Biochemist: The target is a bacterial protein containing an Ig-like domain, and the binder is a nanobody.

Target sequence: MNSRSIIKACLWTLLFFSTTALASETRLVVRARARDGKFIGTSMGGVRVVLRDGQTGQVLASGVTAGSTGNTQTLMKQPQVRGALLADESSAKFTATLDIAEPRLVTVEVSGPLAQRQALATSTTQLWLLPGKHLEGDGLILELPGFVVDVLTPSAHEFIKLSKDKQLTVPLRANLTLMCGCPTEPKGLWDSSRYELQATVKHNGKPLTQVPLKYAGKTSTFEAELSVQQQGAYEVTVTAYDPATGNTGVDSTTFIVEG

Starting nanobody: ELQLVESGGGLVQAGGSLTVSCAASGRTFGIFYLAWSRQAPGKERELVAGIRRGGGENYADTVKGRFTISRDNAKNTLYLQMNSLKPEDTAMYYCAATGPQSTTLLEDFDYWGQGTQVTVSG

Co-folded model of the target and the binder:
Amino acid sequence: MNSRSIIKACLWTLLFFSTTALASETRLVVRARARDGKFIGTSMGGVRVVLRDGQTGQVLASGVTAGSTGNTQTLMKQPQVRGALLADESSAKFTATLDIAEPRLVTVEVSGPLAQRQALATSTTQLWLLPGKHLEGDGLILELPGFVVDVLTPSAHEFIKLSKDKQLTVPLRANLTLMCGCPTEPKGLWDSSRYELQATVKHNGKPLTQVPLKYAGKTSTFEAELSVQQQGAYEVTVTAYDPATGNTGVDSTTFIVEG
Amino acid sequence: ELQLVESGGGLVQAGGSLTVSCAASGRTFGIFYLAWSRQAPGKERELVAGIRRGGGENYADTVKGRFTISRDNAKNTLYLQMNSLKPEDTAMYYCAATGPQSTTLLEDFDYWGQGTQVTVSG
Repeated sequence: MNSRSIIKACLWTLLFFSTTALASETRLVVRARARDGKFIGTSMGGVRVVLRDGQTGQVLASGVTAGSTGNTQTLMKQPQVRGALLADESSAKFTATLDIAEPRLVTVEVSGPLAQRQALATSTTQLWLLPGKHLEGDGLILELPGFVVDVLTPSAHEFIKLSKDKQLTVPLRANLTLMCGCPTEPKGLWDSSRYELQATVKHNGKPLTQVPLKYAGKTSTFEAELSVQQQGAYEVTVTAYDPATGNTGVDSTTFIVEG
Repeated sequence: ELQLVESGGGLVQAGGSLTVSCAASGRTFGIFYLAWSRQAPGKERELVAGIRRGGGENYADTVKGRFTISRDNAKNTLYLQMNSLKPEDTAMYYCAATGPQSTTLLEDFDYWGQGTQVTVSG
């Protein structure tokens, strides 16, 4: 005598299975841009991109940006126009593709440049993704400040013999670019004449000297000569600083002097 | 816990076709992002194709248009249909799985099979 109660119970049981809203494919383009520079792409190994659920920390997507540094005129030589794109079709990106059924807060982290791990930097931000609402075009652009300093000589743990008169000149050479790999030189677009490049030298763990690096006559290449009179282990730390932008970079090497 | 076993590799002539399969045991495929990778002699392992839980596919540029990835969650099986095969497709092919919804990075995959050899001659 209670068919209405049975029907109501069955309807509530059937509604129990409707927890699955249809997920919509949702695309997010992520790019990294060097401070005072261009996009960070394939020529620098790209940046690692990790998307995480903002509440649980679960990794939702990951990859590496790939493509060009972008258009120099657009990025470096003209004022930004509100609403105009900075990126073109070739400009370095990673496209994350998620299946989401409801709004999701995501944390986006970029780390790079991956081909120059001594200069590795990280930038993080958050945004809400809505099902089926893509963020494409320029996408989400994160900035990585810094310089890439890459000490070329001496090679790490290189052995060098001290001369008979105990006078040894060790050539020091380093490469300097922005995080995009954008080249530096005097009077260039990235004008190295305003940069401060220094080598700080330790001998057997104790401070020895500090010397400036000078442009070596080759794009992005800087050099100094280190005077060495004693056997032992040397550590050279090269720093770069741009007072106009605040960009900094550091790399180190060691070498061993034998008698 | 999730175990992956590839099969279907073999010798094939250039221009031919081959399907490799990956069977799962221990756990079901249904929640995983699945992929095929390959490693040619003397080369680094590379991702070839991936497929999301919802069926969205992606491909390496070197195989796009020639290879098709698919999954059958009911049979716990992942497939790679390889058409228009070239000698440079010769490699050990590996099945892989991870919990993230997608990745392009080898190190993000938690589970790997032992591989199946594909050799393209001619």

What does the site look like?

Structural biologist: It is mostly beta strand, centred on target residues Q58 to V64 and F94 to D99, with E25 and R48 adding charge. The nanobody's CDR3 pairs backbone to backbone with target L60 and S62, while CDR2 reaches the acidic residues. Numbering runs sequentially along each chain, with no antibody scheme. All structures and binding outcomes here are computed, not measured.

Biochemist: The first trial is R52P with S102T. Binder R52 forms salt bridges with target E25 and D99 and rests on T97; binder S102 pairs with the target backbone at S62. Is this likely to harm binding?

Structural biologist: Yes, it is predicted to bind worse than the start. No reliable pose emerges, but proline cannot make those salt bridges, a plausible cost.

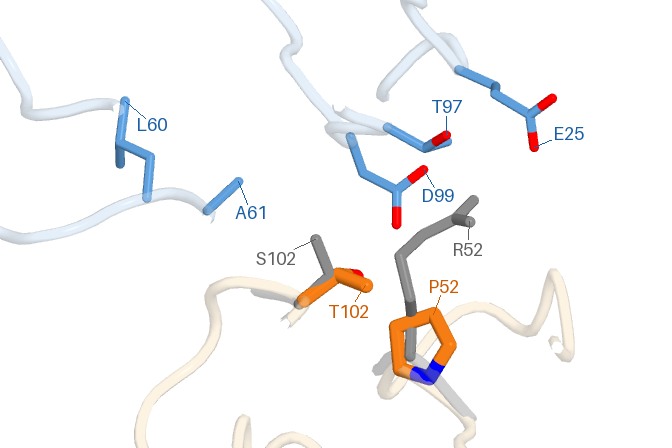
R52P and S102T overlaid on the earlier pose near target E25, T97 and D99, with old side chains gray, new ones orange and target residues blue. Dashes in these pictures mark polar contacts in a single prediction; the discussion ignores those that don't recur across predictions.

Biochemist: Back on the starting design, consider G54S in CDR2, where glycine just grazes target D99. Worth it?

Structural biologist: Probably not; binding is predicted to fall. The variant's placement is uncertain, so contacts offer no explanation.

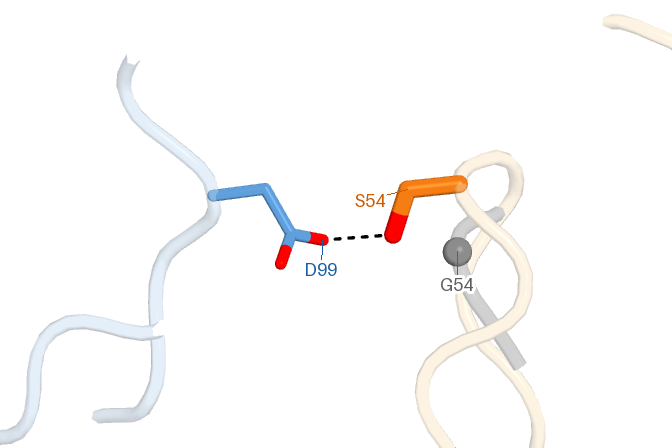
G54S beside target D99.

Biochemist: Evaluate T104S with L105V. Binder T104 shares a backbone hydrogen bond with target S62, and binder L105 lies against target R48, G63 and V64.

Structural biologist: Predicted affinity decreases, with no dependable pose. Each swap removes a carbon, which may loosen CDR3's fit along the strand.

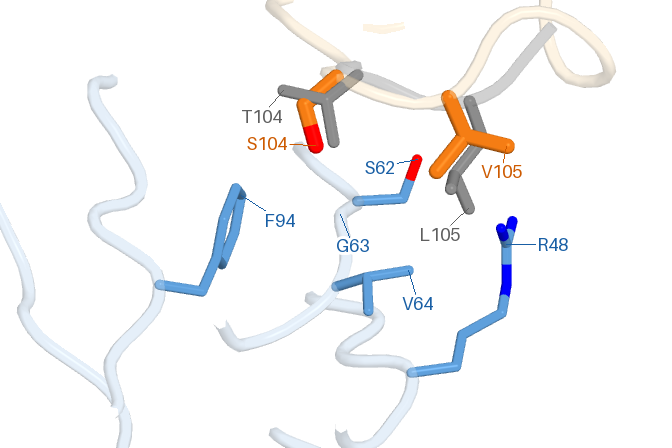
T104S and L105V near target R48, S62, G63 and V64.

Biochemist: What happens with R52N and L105I? These replace the arginine bridging target E25 and D99 and the leucine covering target G63 and V64.

Structural biologist: Binding is expected to deteriorate, and the geometry is unresolved. Asparagine, like proline, lacks arginine's charge and reach, though isoleucine's branching near the backbone could also matter.

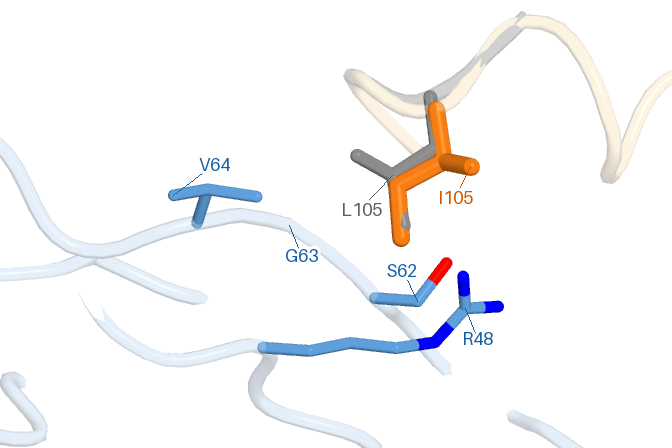
L105I overlaid on the earlier pose near target R48, G63 and V64.

Biochemist: Should F32N with G54S be considered a gain-of-binding variant? Binder F32, in CDR1, has no steady target contact, and G54 only brushes the target's D99.

Structural biologist: Yes, a large gain is predicted, making this the running best. Binder S54 hydrogen-bonds to and presses against target D99, N32 skims target Q58, and T103 stops packing against target S62. Since G54S alone fares worse, F32N makes the difference, although its faint contact doesn't explain why.

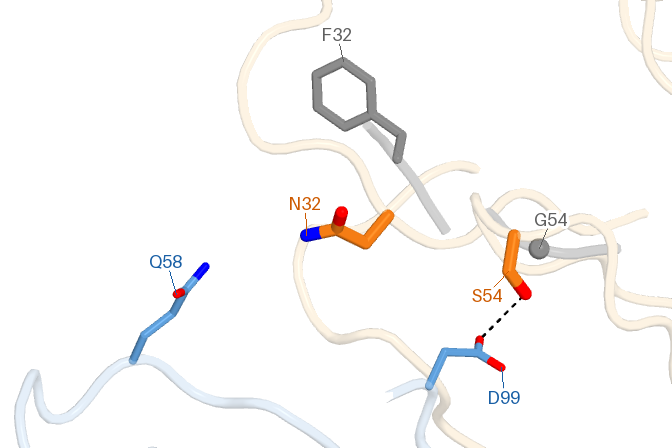
F32N and G54S with target Q58 and D99.

Biochemist: Does S54N with D108M lose or gain affinity against that running best? S54 bonds to target D99; binder D108 makes a salt bridge with target R48 and a hydrogen bond to S62.

Structural biologist: It loses a great deal of predicted affinity and has no trustworthy pose. Methionine cannot replace aspartate's charge, and asparagine may fit less well than serine.

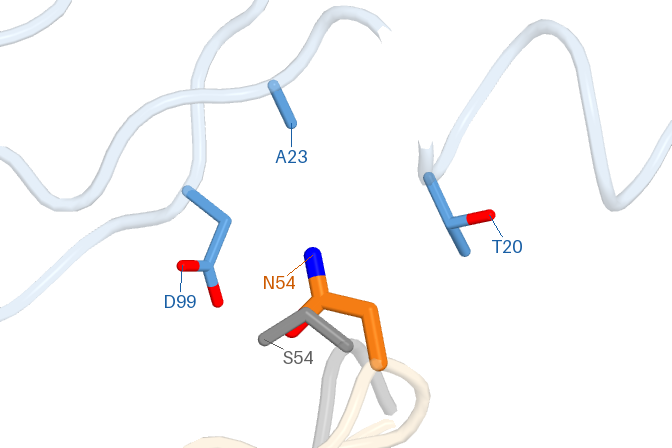
S54N overlaid on the earlier pose near target T20, A23 and D99.

Biochemist: Is S54F with E107W likely to be harmful? The serine bonds to target D99, and the glutamate pairs with target R48.

Structural biologist: Yes, modelled binding is far weaker. Placement is uncertain, but bulky aromatics presumably serve these charged partners poorly.

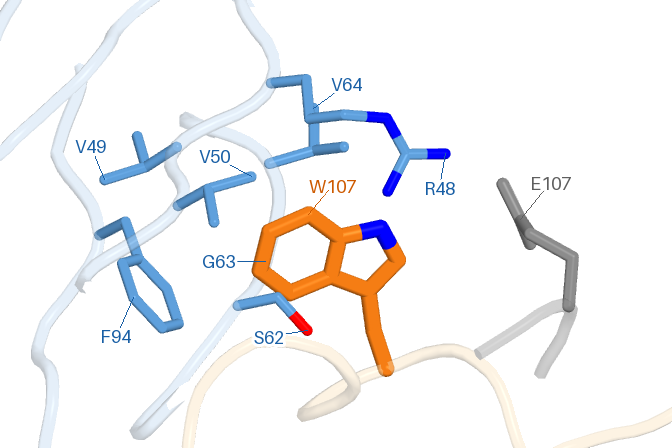
E107W overlaid on the earlier pose near target R48, V50 and V64.

Biochemist: Next is S54G with P100M, replacing that same serine and a CDR3 proline resting on target V59. Worth it?

Structural biologist: Not for binding; little change is expected, so the running best stays. Binder M100 touches target V59 and S62, G54 hardly reaches target D99, and T103 loses a hydrogen bond to target S62. The effects may cancel, or both swaps may matter little.

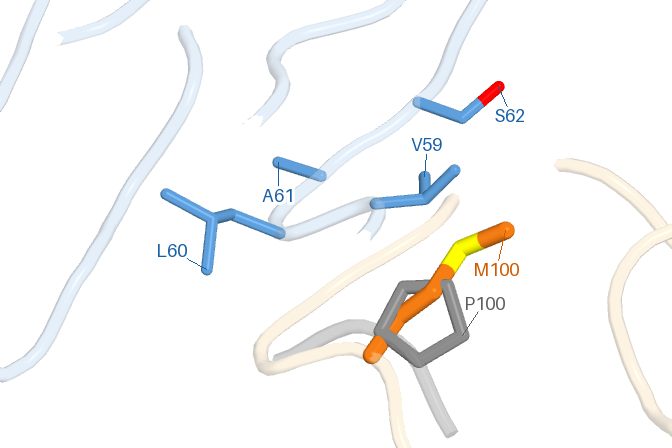
P100M beside target V59 through S62.

Biochemist: Evaluate R53W with T103S. Binder R53 lightly contacts target F16, and T103 hydrogen-bonds to target S62.

Structural biologist: Computed affinity decreases sharply, without a clear pose. Tryptophan may crowd CDR2, or serine may hold CDR3 less firmly; this trial cannot separate them.

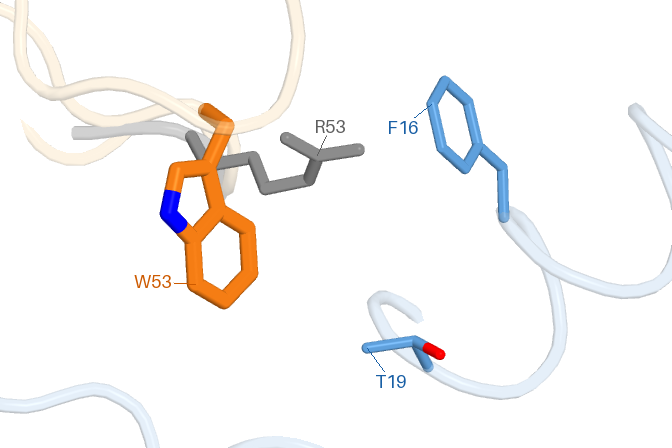
R53W overlaid on the earlier pose near target F16 and T19.

Biochemist: What happens when the binder carries Q101D and L105K? Q101 bonds to the target backbone at L60 and D99 and leans on L98, while L105 covers target G63 and V64.

Structural biologist: Predicted binding deteriorates greatly, and no pose is convincing. Repulsion is plausible, with aspartate near target D99 and lysine near target R48.

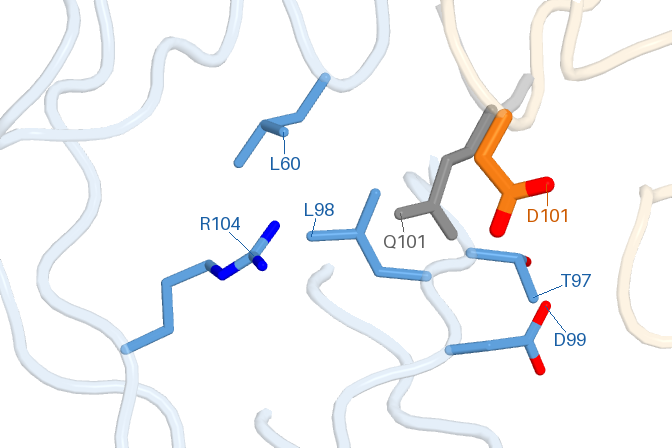
Q101D overlaid on the earlier pose near target L60, L98 and D99.

Biochemist: Does F29S count as a gain-of-binding variant? This CDR1 phenylalanine has no persistent target contact.

Structural biologist: No, it is predicted to be neutral and isn't kept. Serine makes no lasting contact either, suggesting the position lies outside the interface.

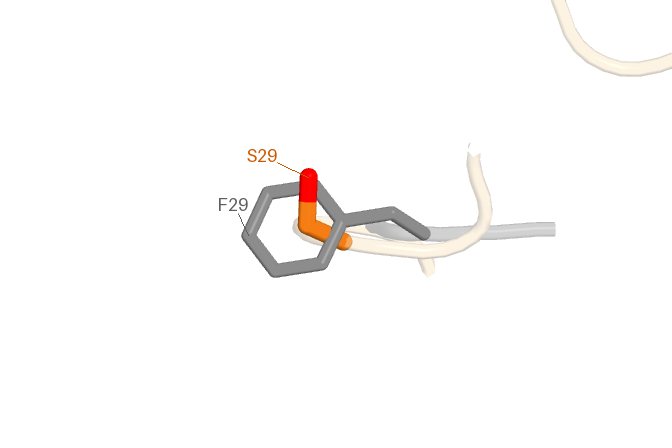
F29S, with no target residue close enough to draw.

Biochemist: Does S102H lose or gain affinity? Binder S102 hydrogen-bonds to the target backbone at S62 and T97.

Structural biologist: It gains predicted affinity and becomes the running best. Histidine keeps both bonds and also packs against target T97, so its ring probably fills space that serine leaves empty.

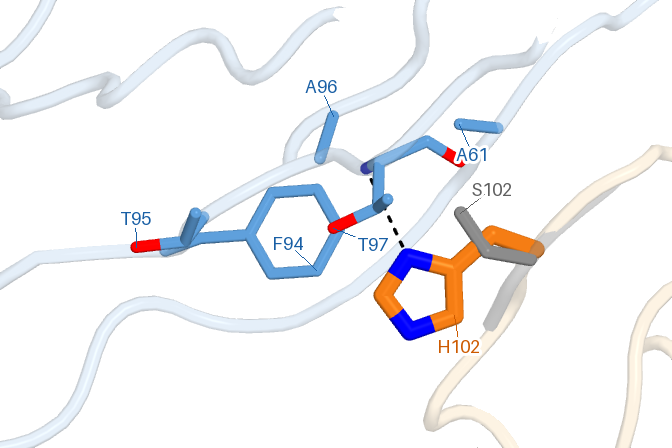
S102H near target A61 and F94 through T97.

Biochemist: Is P100Y with H102F likely to hurt? The proline sits on target V59, and the histidine engages target S62 and T97.

Structural biologist: No, a benefit is predicted, and both swaps join the running best. Binder Y100 lies against target V59 and S62. F102 pairs with the target backbone at L60 and S62 and nestles against A61, F94 and A96. Covering that hydrophobic patch may help offset the loss of S54's packing against target D99 and a T103 bond to target S62, though neither swap earns sole credit.

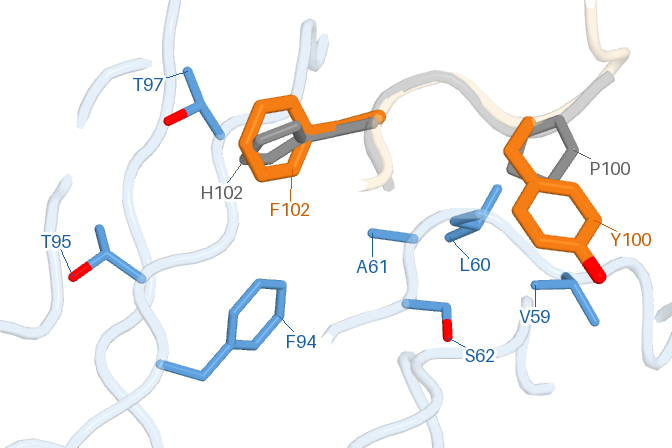
P100Y and H102F near target V59, A61, S62 and F94.

Biochemist: Now Y100F with L105D. The tyrosine contacts target V59 and S62, the leucine target R48, G63 and V64. Worth it?

Structural biologist: Probably not; binding is predicted to fall steeply. Binder F100 retains only target V59. D105 forms a salt bridge with target R48, but binder E107 loses its own. Meanwhile R52 leaves target T97, and S54 regains packing against target D99. The aspartate seems to trade one salt bridge for another while sacrificing leucine's nonpolar contacts.

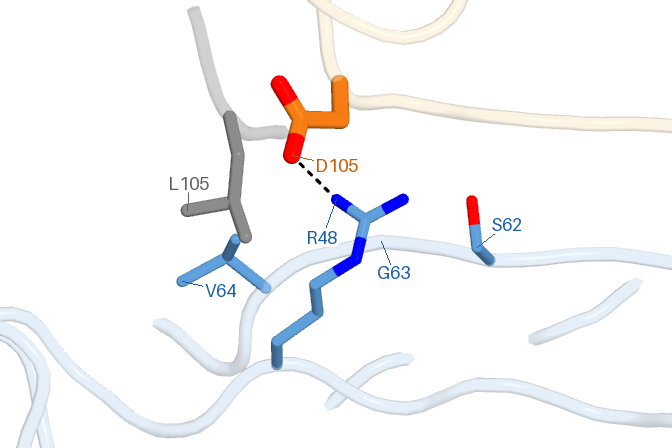
L105D near target R48, G63 and V64.

Biochemist: Evaluate R52K with F102R. The arginine bridges target E25 and D99, and the phenylalanine covers target A61, F94 and A96.

Structural biologist: Modelled affinity decreases greatly, with no reliable pose. A charge probably suits that hydrophobic patch badly, and lysine, though positive, may not span both acids as arginine does.

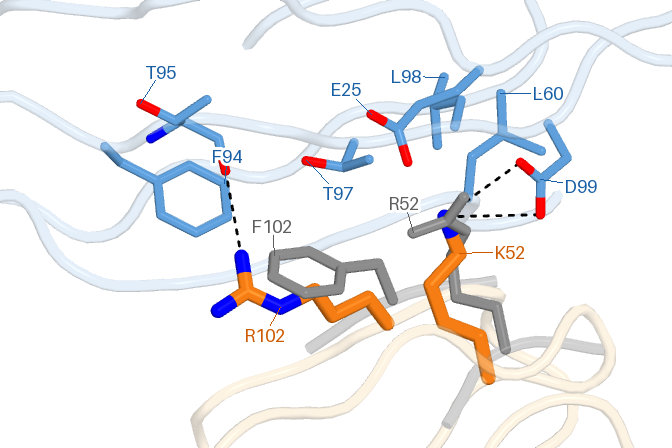
R52K and F102R near target E25, F94, T97 and D99.

Biochemist: What happens with Y100I and Q101I? Y100 touches target V59 and S62; Q101 contacts target L98 and the backbone at L60 and D99.

Structural biologist: Binding is expected to weaken. Binder I100 meets target V59 and A61, and S54 again packs against target D99. I101 keeps the backbone bond to target L60 and rests on it, but misses L98 and D99. Losing glutamine's long polar reach may contribute.

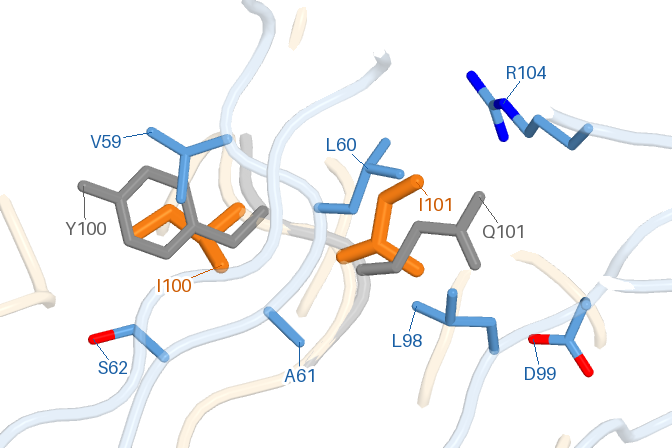
Y100I and Q101I near target V59, L60, A61, L98 and D99.

Biochemist: Should T103A with T104K be considered a gain-of-binding variant? Both threonines hydrogen-bond to the backbone of target S62.

Structural biologist: No, a large loss is predicted. Binder A103 scarcely reaches target S62, while K104 keeps its backbone bond and touches target F94. Y100 also loses target S62, and Q101 loses target L98, suggesting a disturbance along the loop.

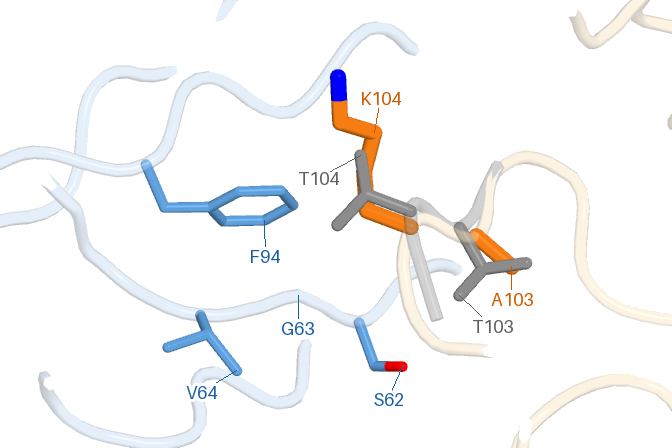
T103A and T104K near target S62, V64 and F94.

Biochemist: Which design ranks highest overall?

Structural biologist: The one carrying F32N, G54S, P100Y and S102F. It is predicted to bind far better than the start, with a confidently modelled interface.

Final nanobody: ELQLVESGGGLVQAGGSLTVSCAASGRTFGINYLAWSRQAPGKERELVAGIRRSGGENYADTVKGRFTISRDNAKNTLYLQMNSLKPEDTAMYYCAATGYQFTTLLEDFDYWGQGTQVTVSG

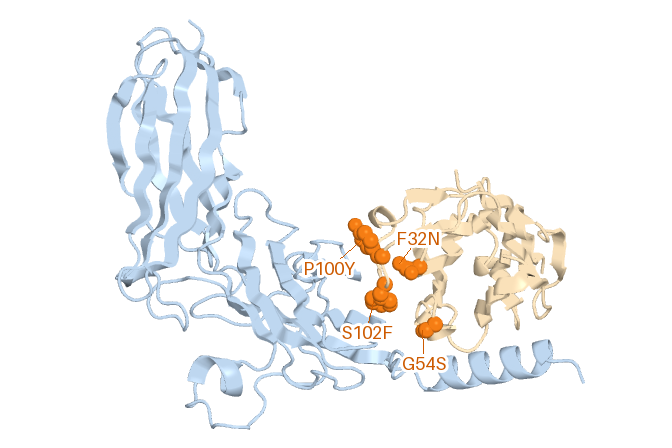
The final complex, with the target pale blue, the binder pale orange and side chains that differ from the start as orange spheres.

Biochemist: So what does this target want from a binder?

Structural biologist: The predictions favor a CDR3 whose backbone at 101, 102 and 104 pairs with the target strand at L60 and S62. Along that loop they favor tyrosine at 100 over target V59, glutamine at 101 reaching target D99, an aromatic ring at 102 against the hydrophobic patch, threonines at 103 and 104, and leucine at 105 over target G63 and V64.

Complementary charges flank this core: binder R52 meets target E25 and D99, and binder E107 and D108 meet target R48. Asparagine is favored over phenylalanine at binder position 32, at least alongside S54, whose own benefit is unproven.

Variants that remove those charges, put charge at 102 or 105, trim the threonines or add bulky aromatics to CDR2 all have weaker predicted binding. Those swaps come in pairs, so the overall pattern is firmer than the verdict on any single residue.